Antibody Fv variants against a fungal DUF423 domain-containing protein

Target, a DUF423 domain-containing protein from Fungi incertae sedis: MPSNVLLKAAAILGGTSIGLCSYGSHSIKNIQGITERQIESWSTASKYQQFGALSLLCLYSISKTSAIKPKRISLSATLIFSGTLMFSGSIYLLVLNKDRFKFLGPVTPIGGLAMMAGWFALLF

Starting Fv: VH: EVQLVQSGAEVKKPGSSVKVSCKASGYTFIYYMLSWVRQAPGQGLEWMGVISSLLAQINYAQKFQGRVTITADESTSTAYMELSSLRSEDTAVYYCARNEGGNGETLDYWGQGTLVTVSS VL: NFMLTQPHSVSESPGKTVTISCTRSSGSIKRNAVQWYQQRPGSAPTTVIYENYKRASGVPDRFSGSIDSSSNSASLTISGLKTEDEADYYCQSDGSIRYTLVFGGGTKLTVL

Predicted starting complex, target first:
Amino acid sequence: MPSNVLLKAAAILGGTSIGLCSYGSHSIKNIQGITERQIESWSTASKYQQFGALSLLCLYSISKTSAIKPKRISLSATLIFSGTLMFSGSIYLLVLNKDRFKFLGPVTPIGGLAMMAGWFALLF
Amino acid sequence: EVQLVQSGAEVKKPGSSVKVSCKASGYTFIYYMLSWVRQAPGQGLEWMGVISSLLAQINYAQKFQGRVTITADESTSTAYMELSSLRSEDTAVYYCARNEGGNGETLDYWGQGTLVTVSS
Amino acid sequence: NFMLTQPHSVSESPGKTVTISCTRSSGSIKRNAVQWYQQRPGSAPTTVIYENYKRASGVPDRFSGSIDSSSNSASLTISGLKTEDEADYYCQSDGSIRYTLVFGGGTKLTVL
């Protein structure tokens, strides 16, 4: 993931995560049949999106130093970005319309594993 | 065309074990969890446990923990429920049912039921 | 763990409306979605309502589900009762522990 794309990805994920968190605190309750478990899942998804965004912002800052090789930063950023989209994105869609997006059920844990792998990639 | 076909009725003596089979067809077996539910004569439905082949996970109702074993064979699309140390109060119709994992677990398709009679 | 409590029996005349309650003993009824099953004598149960409100395929519009937070209960309402509606009805939700299920005790509906 190029460093100029990395900053934009962090900004978009960070900004949208705040909007999604606000929706999850208030307007989400207007969905007919919404359960408390679903509201909690949405909250979890927005929190992990915030962590993903901040992680990408930190990787962008580190990429401007010599502390870590560019290939490791790129690998870590790609895994965290894609994992965040898979984890949080799948949850949002499943809460909004589970009947339509049921096929995304397995995508959530795969996204979580990708985020974890992205963090561990920094240990090389 | 989703079907769950269970093994035939059984008569068992107290202290023995029973193993009921449930053959699934018309869908991809590993993508759905499968629950076992029993119903004693004139009584309500009682959830016994569930198996997920995809997640390699099994959960049992606390009442049956230690006596029930739920297994599955992916190659034959067949689930099994074995209940040991049978007593007369285990006389019931035993159902398998497919979990539809929407917003909450729904049992959307049910087997025909297997009567297990435990008598001396 | 919690229980789902239903009345043992209800009866009503053809053409009238009946409501079957399902009260959760602890924790919020809104925590998990509630399903409703119909079981006729000698048959396996079938789904009538899932996810609190949604009718299963082939279920007539006269069947409806609702949630009441103040009484911590779910309800199945059957309007325009027909003799074919005579059956046992069970509510069900997910349990407190992952992938566990809780059934209500069941309600025998008699149509006189």

Binder residues are marked HC (heavy chain) or LC (light chain), and unmarked residues belong to the target. Numbering is sequential along each chain. All structures and outcomes come from computation rather than from an assay.

The starting Fv meets two stretches of the target. In the first, LC Lys30 and LC Arg31 pair backbone to backbone with Glu36 and Arg37, while salt bridges join LC Arg31 to Glu40 and LC Asp94 to Arg37. In the second, LC Lys54 bridges to Asp99 and HC Glu100 to Lys102. Each round mutates the template, meaning the best design so far.

Round 1. HC p.Glu100Thr, LC p.Lys30Ser and LC p.Gly95Glu replace the partner of Lys102, a lysine lying against Glu36 and a glycine without steady contact. The variant probably binds worse, by prediction, and is dropped. It cannot be placed reliably on the target, so the cause stays open.

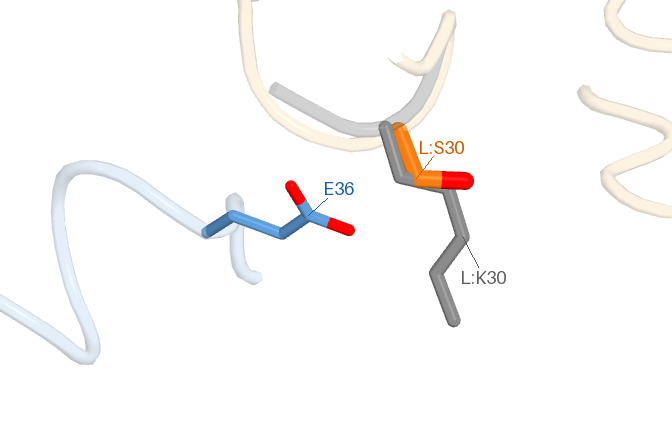
LC p.Lys30Ser is overlaid on the template's pose near Glu36, with the old side chain gray, the new one orange and the target blue. These views use one predicted model apiece and draw its polar contacts as dashes; the text goes by what most predictions agree on, which may be fewer bonds.

Round 2. LC p.Asn32Tyr replaces an amide that hydrogen-bonds to Arg37. Modelling suggests poorer binding, and the template stands. No dependable structure emerges, but the ring may be too large for this position.

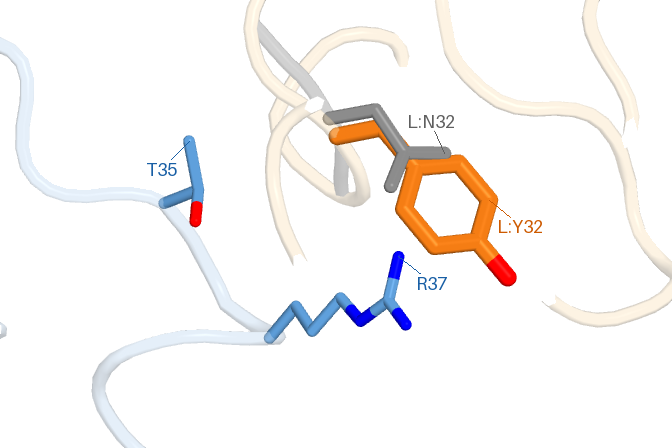
LC p.Asn32Tyr is shown with Thr35 and Arg37.

Round 3. HC p.Asn103Leu removes a side chain that rests on Gln38 and hydrogen-bonds to it. Versus the template, the variant is predicted to bind far better, and it is carried forward. The Fv shifts: HC Leu103 meets Pro109, HC Tyr31 meets Pro106, and HC Leu54 touches both. Covering these nonpolar rings plausibly outweighs the hydrogen bonds lost to Gln38, Lys98 and Glu36.

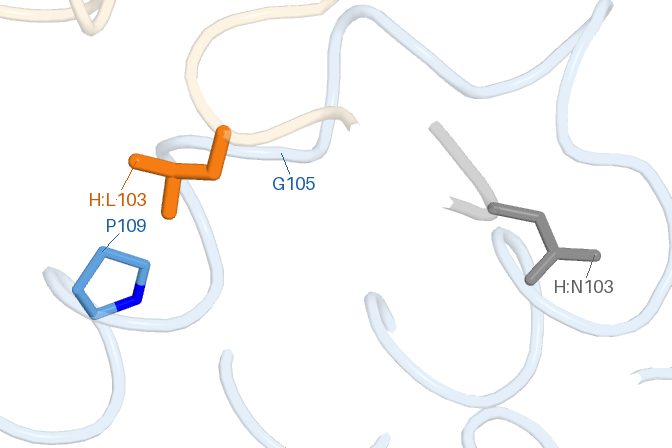
HC p.Asn103Leu is shown with Gly105 and Pro109, the earlier binder overlaid on the variant's pose.

Round 4. LC p.Arg98Pro removes a positive charge close to Arg37. With this mutation, recognition is expected to continue essentially unaltered, so the template stays. The proline only grazes Arg37. HC Tyr31 gains a hydrogen bond to the Phe103 backbone and HC Leu103 adds packing, but HC Leu54 leaves Pro109, and these changes may cancel.

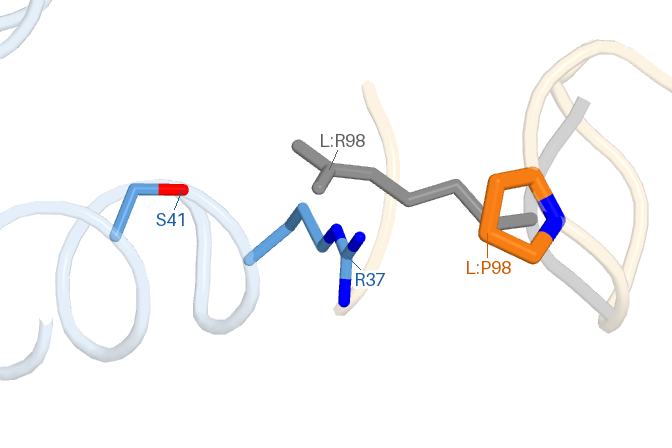
LC p.Arg98Pro is shown with Arg37 and Ser41.

Round 5. LC p.Asn32Gln, LC p.Tyr50Arg and LC p.Lys54Arg alter a residue brushing Thr35 and Arg37, a framework tyrosine hydrogen-bonded to Asp99, and the lysine bridging to Asp99. The variant is predicted to bind far worse and is discarded. Its placement is uncertain and no mutation is isolated, although two arginines may fit poorly around Asp99 despite their complementary charge.

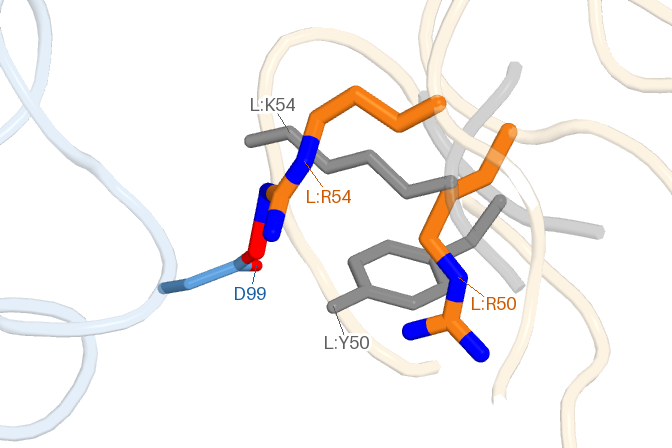
LC p.Lys54Arg and LC p.Tyr50Arg are shown with Asp99.

Round 6. LC p.Ala33Leu enlarges a residue in slight contact with Thr35. The calculation suggests much poorer binding, and the alanine stays. Without a reliable pose, lack of room for a branched side chain is only a possibility.

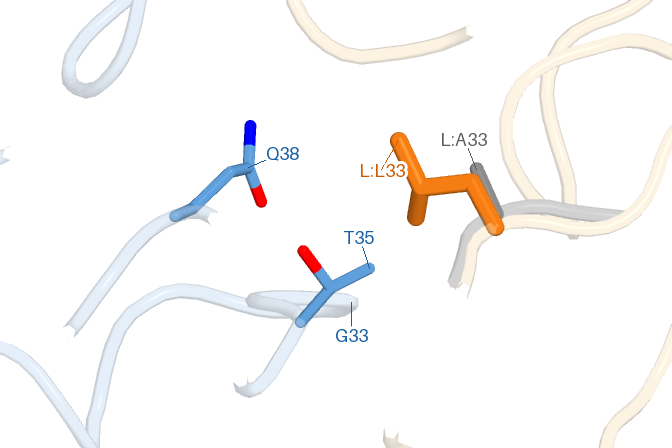
LC p.Ala33Leu is overlaid on the template's pose near Gly33, Thr35 and Gln38.

Round 7. HC p.Leu103Asn and LC p.Arg98Pro replace the leucine on Pro109 and the arginine near Arg37. Versus the template, the pair binds far worse in the model and is dropped. No trustworthy pose results. Since the proline alone is neutral, this template probably depends on the leucine's nonpolar contact.

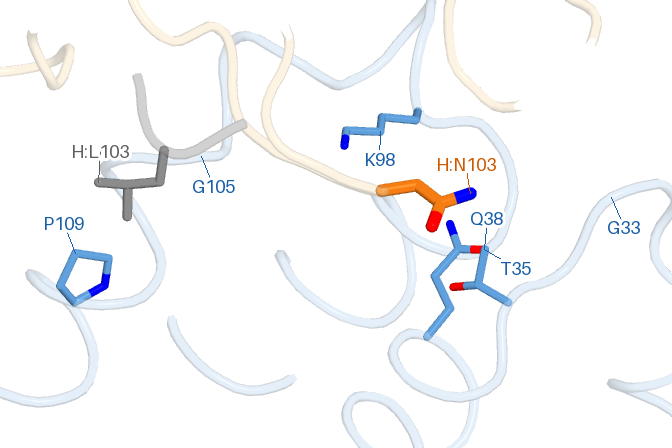
HC p.Leu103Asn is overlaid on the template's pose, with Gln38, Lys98, Gly105 and Pro109 among the residues drawn.

Round 8. HC p.Ser52Tyr, LC p.Asn52Tyr and LC p.Ser96Asp change a serine without steady contact and two residues that skim Gly33 and Arg37, respectively. With all three, recognition is expected to improve, and they enter the template. LC Tyr52 lies against Gly33 and Thr35, LC Asp96 makes a backbone hydrogen bond to Arg37, and HC Tyr52 brushes Pro106 and Pro109. Together these gains seem to outweigh HC Leu54 leaving Pro106 and HC Leu103 leaving Pro109.

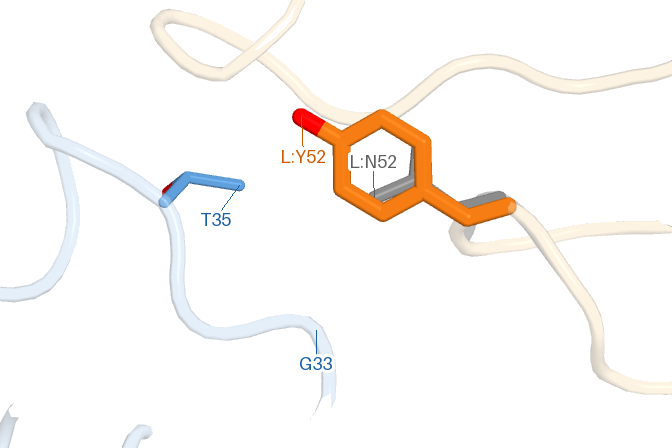
LC p.Asn52Tyr is shown with Gly33 and Thr35.

Round 9. HC p.Tyr52Glu and LC p.Lys54Arg replace the ring beside the prolines and the lysine paired with Asp99. The variant is computed to bind far worse and is set aside. The arginine keeps the salt bridge, the glutamate finds no steady partner, and HC Leu54 moves from Pro109 to Ile110. A charge beside this nonpolar patch may be costly, though the arginine could also contribute.

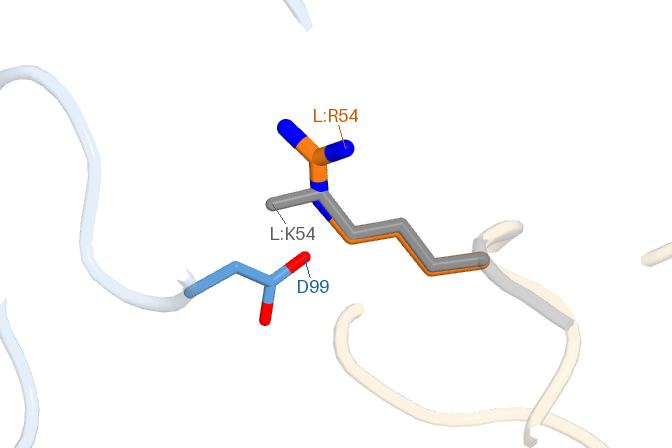
LC p.Lys54Arg is shown with Asp99.

Round 10. HC p.Leu55Phe and HC p.Leu103Glu replace one leucine resting on Pro109 and another now only grazing Ser41 and Lys98. Modelling suggests roughly unchanged binding, and the template remains. The phenylalanine spans Pro109 and Ile110, perhaps offsetting the departure of HC Leu54 from Pro109. The glutamate makes only slight contact with Arg37 and Lys98, so HC Leu103 appears dispensable by now.

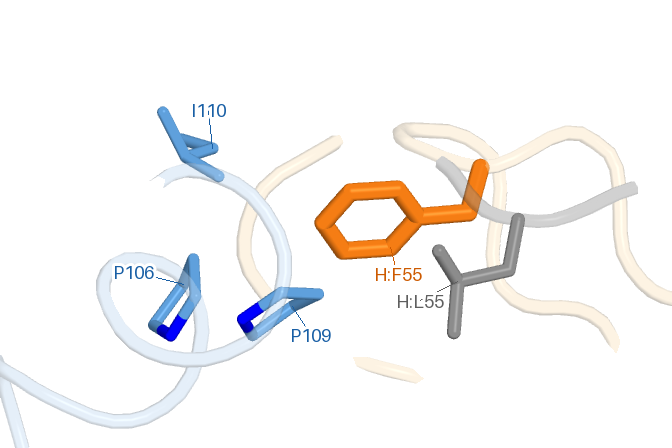
HC p.Leu55Phe is shown with Pro106, Pro109 and Ile110.

Round 11. HC p.Leu103Asn and LC p.Asp94Glu change that same lightly engaged leucine and the acid paired with Arg37. Versus the template, the variant is predicted to bind better, and both mutations are kept. HC Asn103 lies against Lys98 and hydrogen-bonds to it, while LC Glu94 preserves the Arg37 bridge. LC Arg31 gains a bridge to Glu36, and HC Leu54 trades Pro109 for Pro106. Neither mutation is isolated, but unlike in round 7, the leucine has no Pro109 contact to lose.

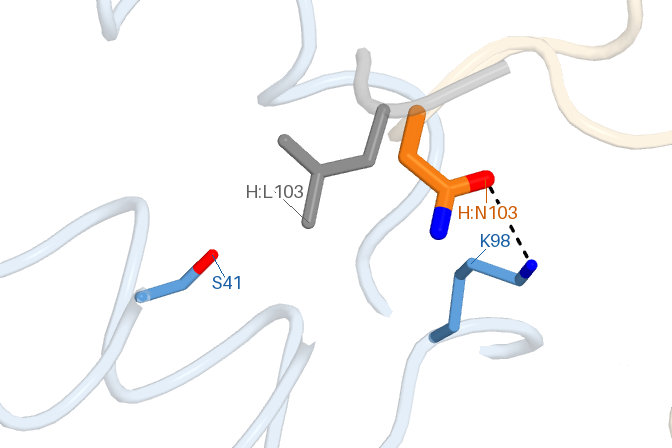
HC p.Leu103Asn is shown with Ser41 and Lys98.

Round 12. HC p.Tyr31Ile, HC p.Gly102Leu and LC p.Ala33Glu replace a ring on Pro106, a glycine skimming Leu94, Lys102 and Gly105, and the alanine near Thr35. Should all three be made, recognition is expected to deteriorate sharply, so none is kept. The isoleucine stays on Pro106, the leucine reaches Ile91, Leu94 and Thr108, and the glutamate bridges to Lys98. However, Lys98 loses its bridge to HC Glu100 and its hydrogen bond to HC Asn103, which may matter more.

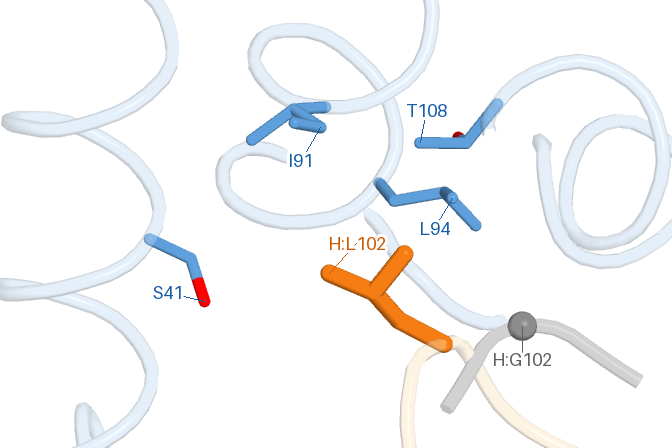
HC p.Gly102Leu is shown with Ser41, Ile91, Leu94 and Thr108, the earlier binder overlaid on the variant's pose.

Round 13. HC p.Leu54Val and HC p.Glu100Leu alter a contact with Pro106 and an acid that now pairs with Lys98. The variant probably binds worse, by prediction, and is dropped. The valine still touches Pro106, while the new leucine rests on Lys102 and HC Asn103 loses its packing against Lys98. The missing salt bridge is a plausible cause, though not an isolated one.

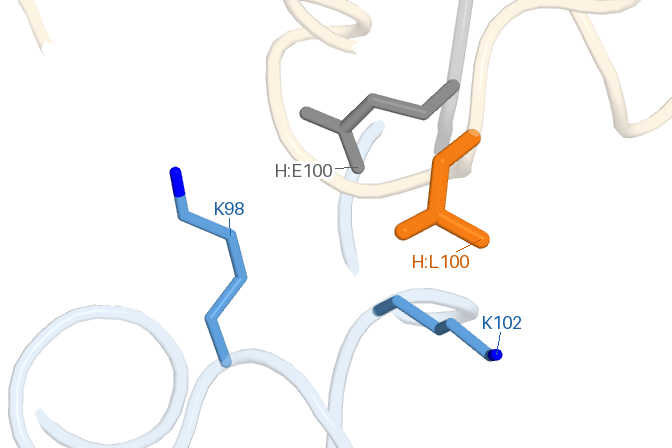
HC p.Glu100Leu is shown with Lys98 and Lys102.

Round 14. HC p.Gly101Trp, LC p.Ser28Lys and LC p.Tyr53Asn replace residues grazing Lys102 and Glu36, and a tyrosine that lies on Gln32 and hydrogen-bonds to its backbone. The calculation suggests much poorer binding, leaving the template in place. The tryptophan covers Gly105 and Pro109 and the lysine bridges to Glu36, but the new asparagine has no steady contact and HC Asn103 releases Lys98. The added contacts apparently fail to repay these losses.

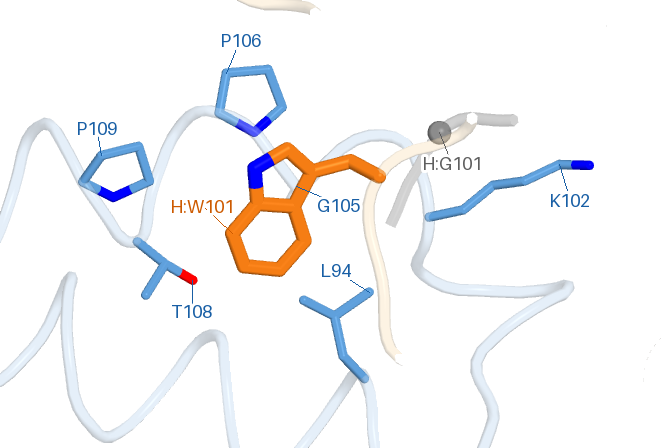
HC p.Gly101Trp is shown with target residues including Lys102, Gly105, Pro106 and Pro109.

Round 15. HC p.Tyr52Leu, HC p.Glu100Asp and LC p.Tyr53Ile change the ring near the prolines, an acid on Lys98 and the tyrosine on Gln32. Versus the template, the variant binds worse in the model and is not retained. The aspartate keeps its bridge, the leucine makes no steady contact, and the isoleucine touches Gln32 without a hydrogen bond. LC Arg31 also loses its Glu36 bridge. Smaller aliphatic side chains may lack the tyrosines' reach.

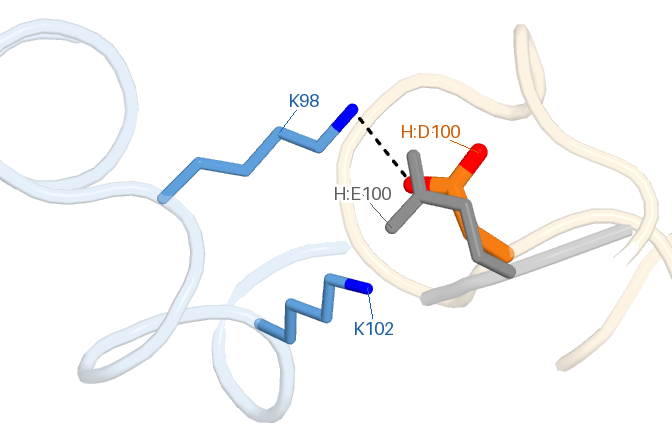
HC p.Glu100Asp is shown with Lys98 and Lys102.

Round 16. HC p.Glu100Asp alone shortens the acid paired with Lys98. With this mutation, recognition is expected to remain about the same, and the glutamate stays. The bridge persists, although LC Glu51 no longer presses against Lys98. Charge seems to matter more than length here, which points to one or both tyrosine replacements in round 15.

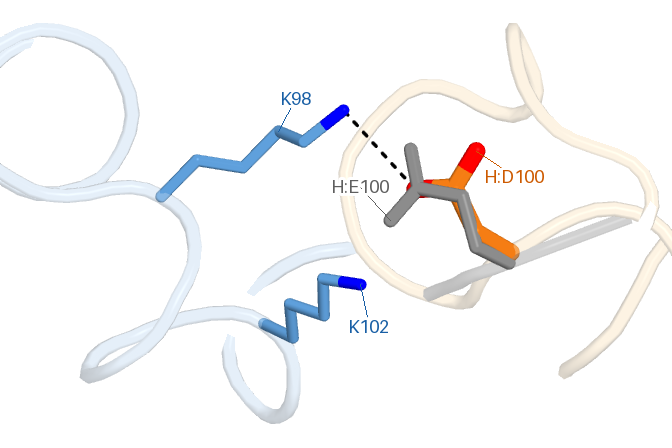
HC p.Glu100Asp is drawn beside Lys98 and Lys102.

Round 17. LC p.Lys30Thr changes a residue paired backbone to backbone with Glu36. The variant is predicted to bind about equally and is not adopted. Threonine preserves that pairing and adds a hydrogen bond to Glu36, suggesting that the main chain does most of the work.

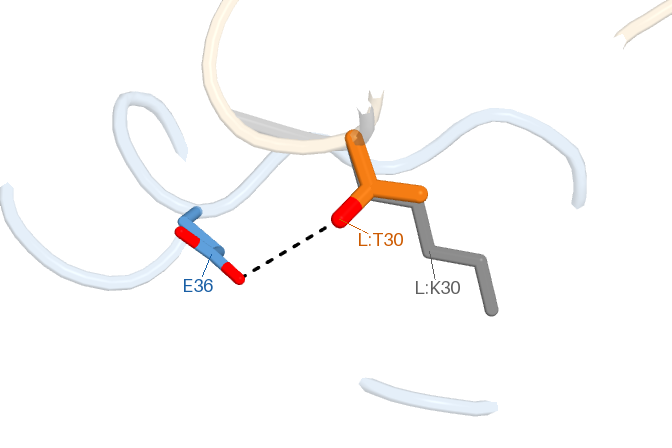
LC p.Lys30Thr is shown with Glu36.

The best design comes from round 11 and is predicted to bind far better than the start, with a confidently modelled interface. It carries HC p.Ser52Tyr, LC p.Asn52Tyr, LC p.Asp94Glu and LC p.Ser96Asp, while HC position 103 is again asparagine.

Final Fv: VH: EVQLVQSGAEVKKPGSSVKVSCKASGYTFIYYMLSWVRQAPGQGLEWMGVIYSLLAQINYAQKFQGRVTITADESTSTAYMELSSLRSEDTAVYYCARNEGGNGETLDYWGQGTLVTVSS VL: NFMLTQPHSVSESPGKTVTISCTRSSGSIKRNAVQWYQQRPGSAPTTVIYEYYKRASGVPDRFSGSIDSSSNSASLTISGLKTEDEADYYCQSEGDIRYTLVFGGGTKLTVL

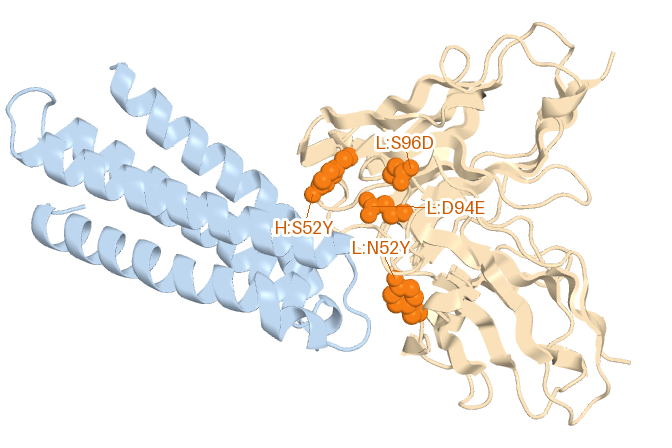
The final complex has the target in pale blue and the binder in pale orange, with side chains that differ from the start as orange spheres.

The predictions favor a binder that engages three patches. Around Lys98, they favor an acid of either length at HC position 100, alongside HC Asn103 and LC Glu51, with LC Tyr50 and LC Lys54 holding Asp99. From Gln32 to Glu40, they favor tyrosines at LC positions 52 and 53, backbone pairing at LC positions 30 and 31, the salt bridges of LC Arg31, and an acid at LC position 94 facing Arg37. Pro106 and Pro109 suit aromatic or aliphatic side chains at HC positions 31, 54 and 55, with HC Tyr52 nearby. The preference at HC position 103 depends on context: leucine where it reaches Pro109, asparagine where it bonds to Lys98.

The predictions disfavor tyrosine at LC position 32 and leucine at LC position 33. On the weaker evidence of combined mutations, they also disfavor an acid at HC position 52, arginines facing Asp99, and bulk in place of HC Gly101 or HC Gly102, where new contacts come with a loosened hold on Lys98 by the heavy chain.